# Designing an antibody against a Bacteroidales FeS-binding protein

The target is a small iron-sulfur (FeS) binding protein from Bacteroidales. Its site spans loops, helices and strand residues, mixing nonpolar patches with charged side chains.

Target sequence: MMKRRVKLPKYVTFSGTHGCVACWRCVEACPGEVFGKVRVLWHKHVKIVNPDACVGCGKCERVCPQKLFILNKVKI

Starting antibody Fv: VH: QVQLQQPGAELVKPGASVKLSCKASGYTSTYYYMNWVKQRPGQGLEWIGNIFARNGYINYNEKFKRKATLTVDTSSSTAYMQLSSLTSDDSAVYYCVRQDLNPINLYYWGQGTLVTVSA VL: DIVMTQAAPSVSVTPGESVSISCRSSKSIVTSSGINWLYWFLQRPGQSPQLLIYRASDRFSGVPDRFSGSGSGTAFTLRISRVEAEDVGVYYCLQDLELPETFGAGTKLELK

Here is the predicted structure of the unmutated complex.
Amino acid sequence: MMKRRVKLPKYVTFSGTHGCVACWRCVEACPGEVFGKVRVLWHKHVKIVNPDACVGCGKCERVCPQKLFILNKVKI
Amino acid sequence: QVQLQQPGAELVKPGASVKLSCKASGYTSTYYYMNWVKQRPGQGLEWIGNIFARNGYINYNEKFKRKATLTVDTSSSTAYMQLSSLTSDDSAVYYCVRQDLNPINLYYWGQGTLVTVSA
Amino acid sequence: DIVMTQAAPSVSVTPGESVSISCRSSKSIVTSSGINWLYWFLQRPGQSPQLLIYRASDRFSGVPDRFSGSGSGTAFTLRISRVEAEDVGVYYCLQDLELPETFGAGTKLELK
């Protein structure tokens, strides 16, 4: 089995896809297009497609009903 | 520091359209939303919508979806809002408000454009 | 839509004294990260609004420390100590948890 390497967004902790309900709110809300959709056979969940575009705006945290994203706190 | 330049005033006739401009100076990043806010004389603030400068993605307040059209020209660092089918209810000050996309999410306001629809 | 309520349309204060301005949201605006997506703005007479406080309690650069924000979830307060003439204007809260972004109706600060 080939293991995929997944680079994570710099400013956001992502808990994984287990709780994802495929509502796509994070895909639509992300200004950097960090996230994509998986819709293959019975797999329906978010994926990370462009992690380097994350600027830490926190929109994904605000829209996810399953709380899969937690914005890393930054002061200053 | 970012400065936002808006024309001071626009006088327009009922039924016409107007295109308001908001030019950013001294900053070249496209990682921001330009928000637009309406304030009628002596009244509060209403959010109209925003546009992401990098790719033109738009969010509208449903109340303004048929009134306002947002665009951005990144080559000139200028955001635009067109208001259509003007009525006296559209007479107000319209602010552009830059929201930088970073962990802090700060807001920077233009000086506003007073739109007067001659009744 | 989230409704932001500033119960007092105006407050009057003697120069040098302190005043508090309240803002309540119709639903919680704190996220799992502990961030309250709440902003305070001041609009002085004849001017555009300017940012005072972000994340409910963080002062924007250049804002005097006599301005402080507090609260979490649904109830928020802006406190102004040692009020000066330059503090006169209308104070607005804003939520940016959900679209559409929504403002409170504003609280006008006046000197006695």
């Amino acid at each position: 089995m080939m293991k995929r390497r997944v680079k994570l967004p710099k400013y956001v902790t992502f808990s994984g896809t287990h709780g994802c309900v495929a509502c796509w709110r994070c895909v639509e809300a992300c200004p950097g297009e960090v996230f994509g959709k998986v819709r293959v056979l019975w797999h329906k969940h978010v994926k990370i497609v462009n992690p380097d575009a994350c600027v830490g705006c926190g929109k994904c945290e605000r829209v996810c009903p399953q709380k899969l994203f937690i914005l890393n706190k930054v002061k200053i | 520091q970012v400065q936002l330049q808006q024309p001071g005033a626009e006088l327009v006739k009922p039924g016409a359209s107007v295109k308001l401009s908001c030019k950013a100076s001294g900053y070249t990043s496209t990682y921001y939303y330009m928000n637009w806010v309406k304030q009628r004389p002596g009244q509060g603030l209403e959010w109209i919508g925003n546009i992401f400068a990098r790719n033109g993605y738009i969010n509208y307040n449903e109340k303004f979806k048929r009134k306002a059209t947002l665009t951005v020209d990144t080559s000139s660092s200028t955001a635009y809002m067109q208001l259509s089918s003007l009525t006296s209810d559209d007479s107000a000050v319209y602010y552009c408000v830059r929201q930088d996309l970073n962990p802090i999410n700060l807001y920077y306001w233009g000086q506003g454009t007073l739109v007067t629809v001659s009744a | 839509d989230i409704v932001m309520t500033q119960a007092a349309p105006s407050v009057s204060v003697t120069p040098g004294e302190s005043v508090s301005i309240s803002c309540r949201s119709s639903k919680s605006i704190v996220t799992s990260s502990g961030i309250n997506w709440l902003y305070w703005f001041l609009q002085r007479p004849g001017q555009s609004p300017q940012l005072l406080i972000y994340r409910a309690s963080d002062r924007f650069s250049g804002v005097p420390d006599r301005f402080s924000g507090s609260g979490s979830g649904t109830a928020f307060t802006l406190r102004i100590s040692r009020v000066e003439a330059e503090d006169v204007g209308v104070y607005y809260c804003l939520q940016d948890l959900e679209l559409p972004e929504t403002f409170g109706a504003g609280t006008k600060l006046e000197l006695k």

Binder residues carry H: or L: for the heavy or light chain and are numbered sequentially along each chain, while target residues have no prefix. Every structure and every effect on binding here comes from computational prediction rather than measurement.

At the start, the heavy chain covers the target's Pro31 and the loop from Val55 to Cys57, and the light chain meets Glu61, Arg62 and Leu71. Each trial modifies the best design so far, called the reference, and is compared with it.

## CDR-H3, CDR-H1 and CDR-L1

Problem: What happens when H:I104D and L:W37Y are made together?

Solution: The pair is expected to hurt badly. H:Ile104 originally rests against Ile76, and L:Trp37 against Arg62 and Leu71, but the variant cannot be placed reliably on the target. A charge beside nonpolar Ile76 and a smaller aromatic ring are both plausible causes.

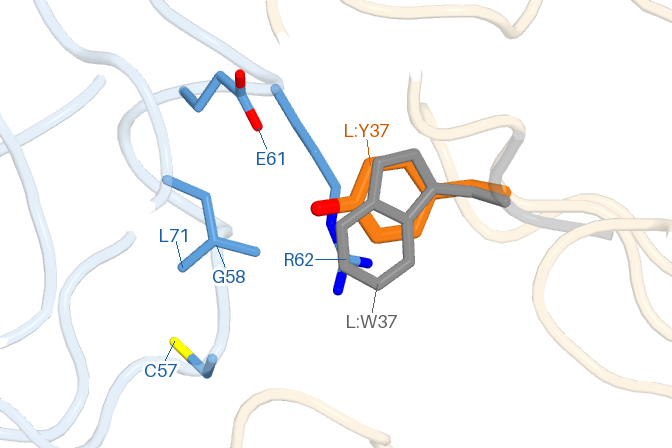
L:W37Y near Glu61, Arg62 and Leu71, with the old side chain in gray, the new one in orange and target residues in blue. Dashes in these pictures mark polar contacts in a single prediction; a bond that most other predictions lack is treated as absent in the text.

Problem: How does the design respond to H:Y31S with L:S32G?

Solution: These substitutions are predicted to be harmless but bring no gain, so the reference stays. H:Ser31 only grazes Val55, where the tyrosine packs. L:Ser32 merely brushes Glu61, Lys67 and Ile70, so glycine probably has little to lose there.

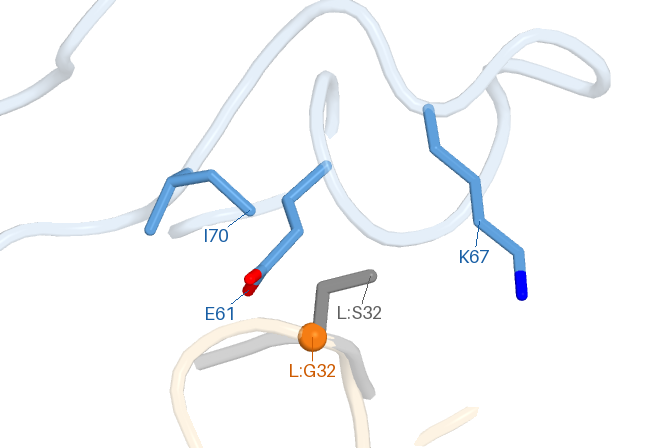
L:S32G beside Glu61, Lys67 and Ile70.

Problem: What does H:P103R do in CDR-H3?

Solution: It is computed to be favorable, and this design becomes the reference. Arginine lies against Tyr11, Gly56 and Val74, just as proline does. Elsewhere, H:Tyr31 gains contact with Gly32, while H:Ile104 leaves Ile76 and L:Trp37 leaves Leu71. These contacts do not clearly explain the gain, though a long, flexible side chain may fit the patch more closely.

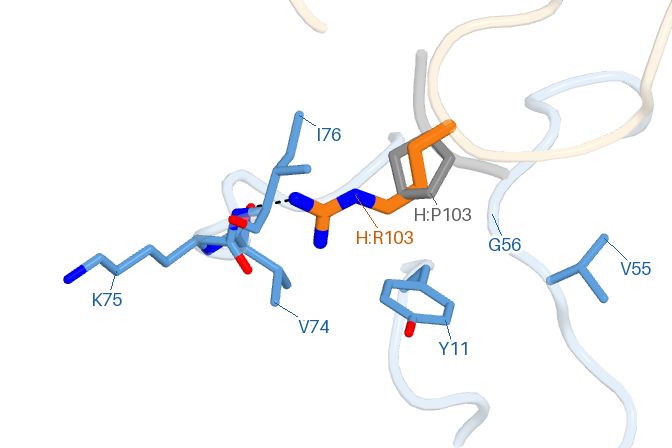
H:P103R among Tyr11, Gly56 and Val74.

Problem: How does H:Y31E fare in CDR-H1?

Solution: It is predicted to be harmful. The tyrosine covers Pro31, Gly32 and Val55, whereas glutamate keeps only Val55. New hydrogen bonds from H:Asn55 and H:Tyr57 to the target backbone do not make up the difference. Since serine is tolerated in the earlier pair, the trouble may be charge on a nonpolar patch as much as loss of the ring.

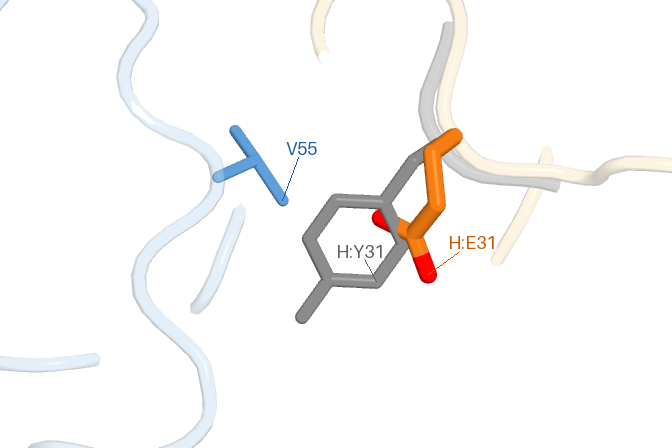
H:Y31E beside Val55, with the old binder laid onto the new pose.

Problem: What follows from H:R103K, which exchanges one positive side chain for another?

Solution: The exchange is expected to hurt. Lysine still meets Tyr11, Gly56 and Val74, and H:Arg54 gains a hydrogen bond to the Pro31 backbone, so the contacts leave the decline unexplained. Arginine's flat guanidinium group may suit this surface better than a compact amine.

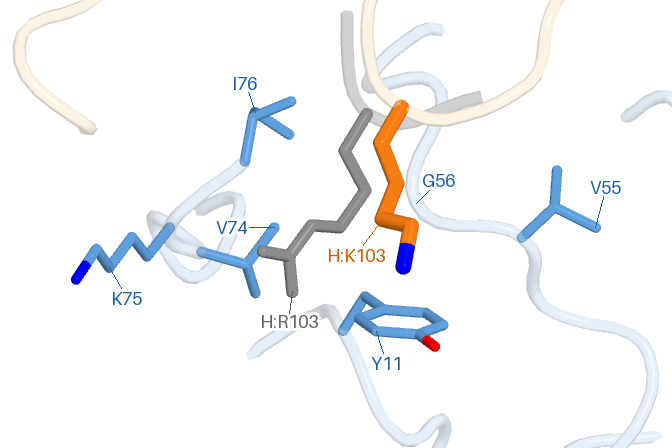
H:R103K among Tyr11, Gly56 and Val74.

## Around the target's Glu61 and Arg62

Problem: What is the effect of L:D96S with L:L97I in CDR-L3?

Solution: Together they are computed to be unfavorable. L:Ser96 keeps the backbone hydrogen bond to Arg62 but lacks aspartate's salt bridge. L:Ile97 packs against Arg62, which the leucine only skims in the reference. The lost charge pairing probably outweighs the added packing.

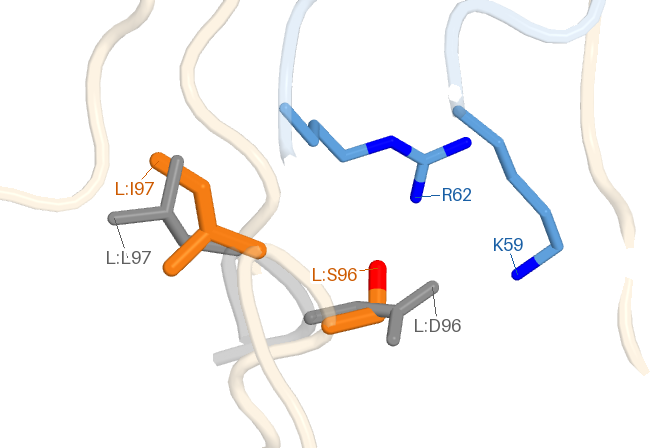
L:D96S and L:L97I near Lys59 and Arg62.

Problem: How do H:N55S and L:S33T affect the design?

Solution: They are predicted to be very harmful, leaving no dependable model of the complex. H:Asn55 hardly reaches Glu33, but L:Ser33 hydrogen bonds to Glu61 through backbone and side chain and sits against Leu71. Threonine's extra methyl may crowd that spot, although neither substitution is tested alone.

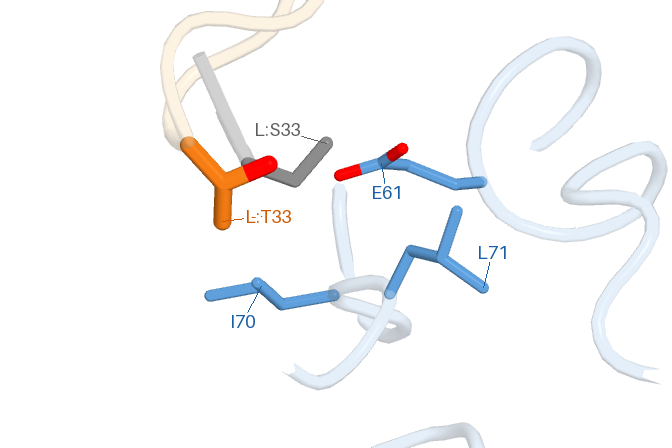
L:S33T near Glu61, Ile70 and Leu71, with the variant laid onto the earlier design's pose.

## The Tyr11 and Ile70 patches

Problem: What happens with H:R103G?

Solution: This is expected to hurt severely. Glycine has no side chain to replace arginine against Tyr11, Gly56 and Val74, and the binder's placement becomes uncertain. Lost packing and a floppier loop could both contribute.

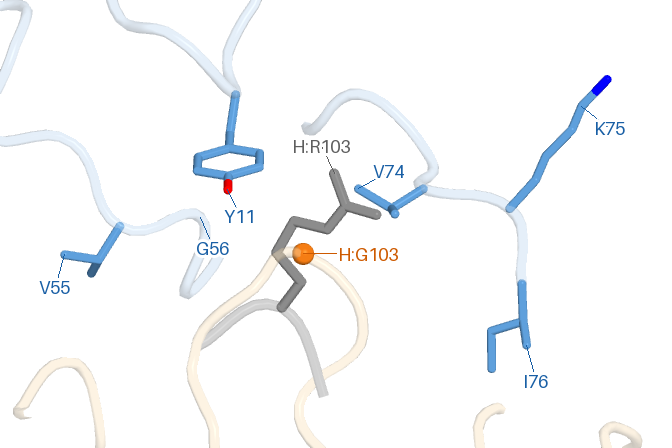
H:R103G among Tyr11, Gly56 and Val74.

Problem: What if H:R103G comes with L:S32Y?

Solution: The combination is computed to be unfavorable, though less so than glycine alone. H:Gly103 makes only glancing contact with arginine's patch. Where L:Ser32 packs only against Ile70, tyrosine also reaches Glu61, Lys67 and Phe69 and hydrogen bonds to the Phe69 backbone. This wider footprint appears to offset part of the damage.

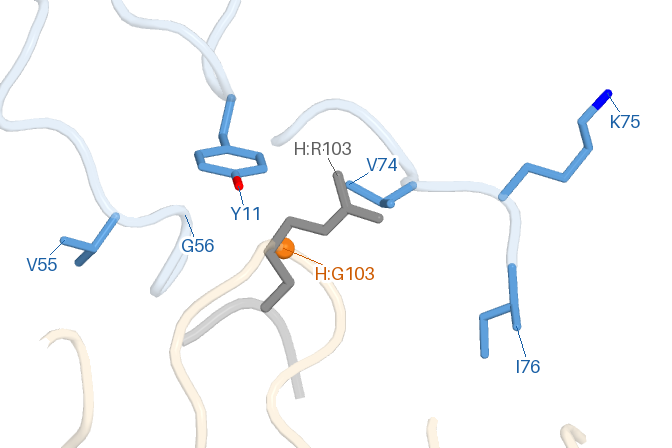
H:R103G in the paired variant, near Tyr11, Gly56 and Val74.

Problem: What comes of combining H:Y57K with L:S32M?

Solution: The pair is predicted to be helpful, and both substitutions enter the reference. H:Lys57 settles against Glu28, which tyrosine scarcely reaches. L:Met32 adds Lys67 to serine's contact with Ile70, and L:Trp37 picks up Gly58. Charge complementarity near Glu28 or methionine's longer nonpolar reach could be responsible, and the trial does not separate them.

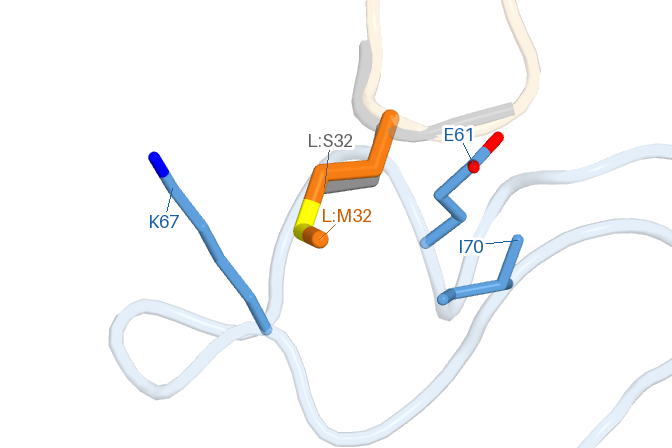
L:S32M beside Glu61, Lys67 and Ile70.

## From Cys57 to Arg62, and the CDR-H2 edge

Problem: How does H:N102T with L:W37Y turn out?

Solution: It is expected to hurt. The backbone hydrogen bond between H:Asn102 and Cys57 gives way to faint contact with threonine. L:Tyr37 keeps tryptophan's contact with Arg62 but misses Gly58. Either loss could matter. Both trials containing L:W37Y decline, which casts suspicion on the smaller ring without isolating it.

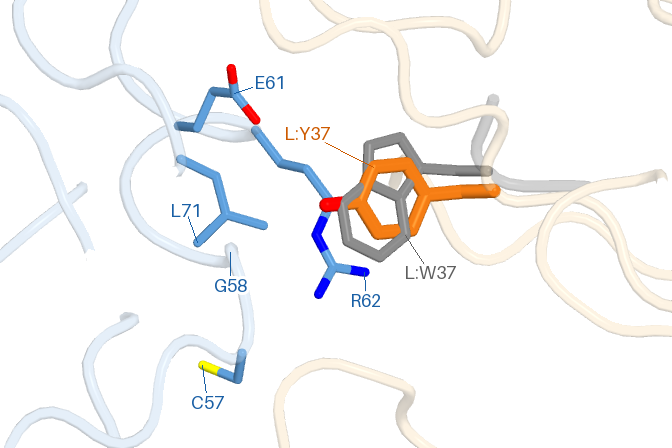
L:W37Y near Cys57, Gly58 and Arg62.

Problem: What do L:T31E and L:D96N do together?

Solution: They are computed to be strongly unfavorable, and no trustworthy pose emerges. In the reference, L:Thr31 hydrogen bonds to Glu61 and L:Asp96 forms a salt bridge with Arg62. Glutamate probably repels Glu61, while neutral asparagine cannot balance the charge of Arg62.

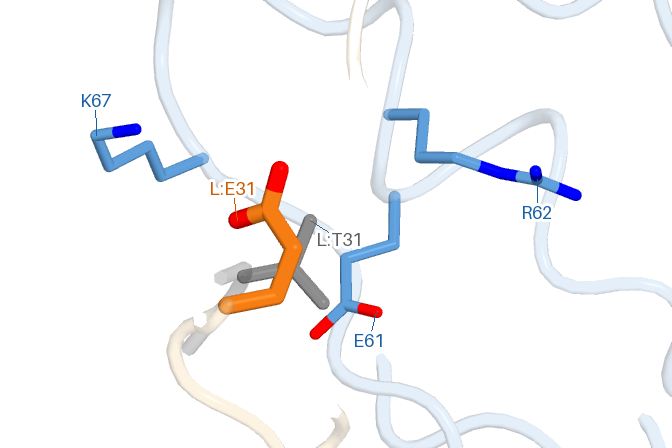
L:T31E near Glu61, Arg62 and Lys67.

Problem: Where does H:R54K in CDR-H2 leave the design?

Solution: It is predicted to be harmless, with no benefit, so the reference keeps arginine. Neither side chain holds a consistent contact with the target here, which probably explains the indifference.

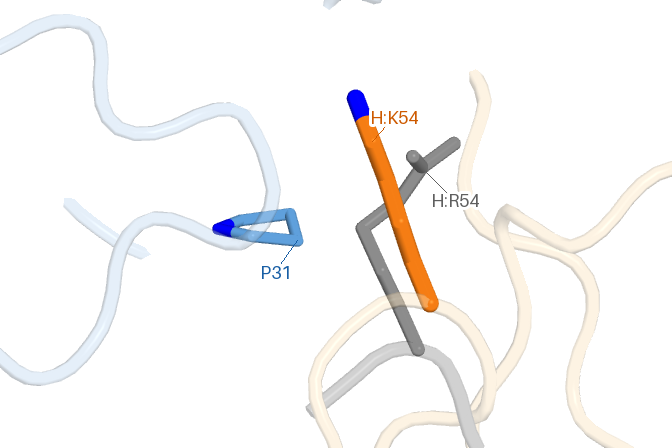
H:R54K near Pro31.

Problem: What is the result of L:T31A?

Solution: Alanine is predicted to be harmful. It still touches Glu61 but lacks the hydroxyl that threonine uses to hydrogen bond there. L:Met32 gains a backbone hydrogen bond to Glu61, while L:Trp37 loses Gly58. As a lone substitution, this suggests that the hydroxyl matters.

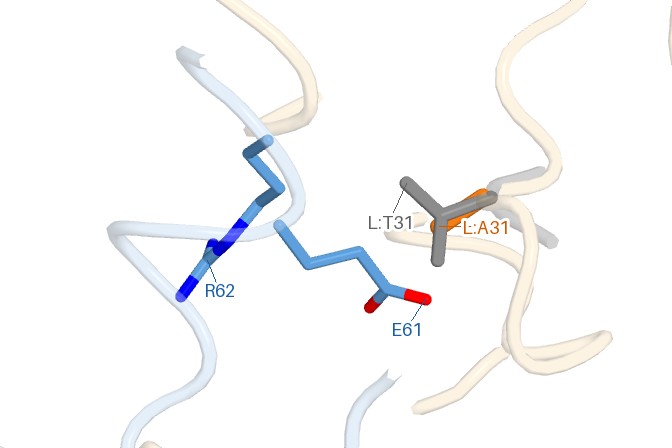
L:T31A beside Glu61 and Arg62.

Problem: How do H:R103V and L:D96Q compare with the reference?

Solution: The pair is computed to be unfavorable. Valine preserves arginine's packing partners and its backbone hydrogen bond with Val55. L:Gln96 keeps the backbone bond to Arg62 but replaces the salt bridge with a hydrogen bond. That fits a need for negative charge, though valine's shorter reach may also count.

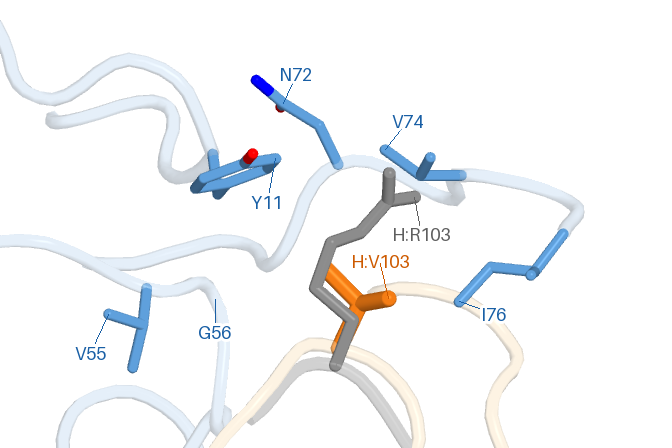
H:R103V among Tyr11, Val55, Gly56 and Val74.

Problem: What does H:F52L change in CDR-H2?

Solution: It is expected to help and is carried forward. Leucine rests on Pro31 as phenylalanine does, while H:Arg54 now forms a salt bridge with Glu33 and L:Trp37 loses Gly58. The smaller side chain may let the loop settle where those opposite charges can meet.

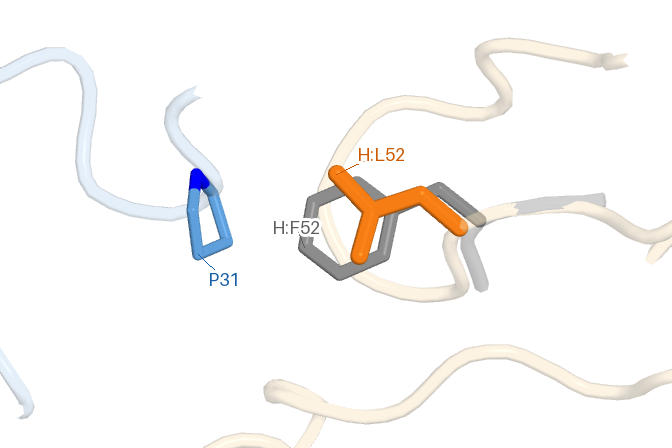
H:F52L beside Pro31.

## The whole interface

The best design carries H:F52L, H:Y57K, H:P103R and L:S32M. It is predicted to bind far better than the start, with a confidently modelled interface.

Final design: VH: QVQLQQPGAELVKPGASVKLSCKASGYTSTYYYMNWVKQRPGQGLEWIGNILARNGKINYNEKFKRKATLTVDTSSSTAYMQLSSLTSDDSAVYYCVRQDLNRINLYYWGQGTLVTVSA VL: DIVMTQAAPSVSVTPGESVSISCRSSKSIVTMSGINWLYWFLQRPGQSPQLLIYRASDRFSGVPDRFSGSGSGTAFTLRISRVEAEDVGVYYCLQDLELPETFGAGTKLELK

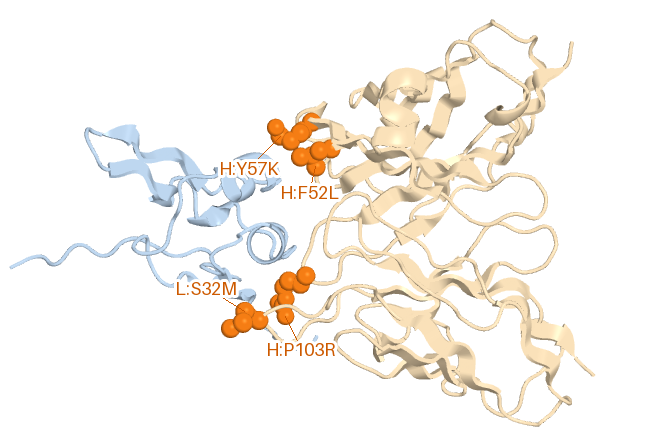
The final complex, with the target in pale blue, the binder in pale orange and the side chains that differ from the start as orange spheres.

On the heavy chain, the predictions favor arginine at H:103, against Tyr11, Gly56 and Val74, over proline, lysine or glycine. Around Pro31 they favor leucine at H:52 and an uncharged residue such as H:Tyr31. H:Arg54 and H:Lys57 offer positive charges to Glu33 and Glu28, though their separate contributions are unproven. H:Leu101, H:Asn102 and H:Asn105 hold Cys57 through packing and hydrogen bonds to its backbone.

On the light chain, the predictions favor the small hydroxyl side chains of L:Thr31 and L:Ser33 at Glu61, with acidic L:Asp96 and the broad ring of L:Trp37 at Arg62. A larger side chain at L:32 appears useful for reaching Lys67 and Ile70. Much of this evidence comes from paired substitutions, so it is less certain.

The predictions argue against acids beside Glu61 or the nonpolar patches, against removing the side chain at H:103, and against giving up the salt bridge to Arg62.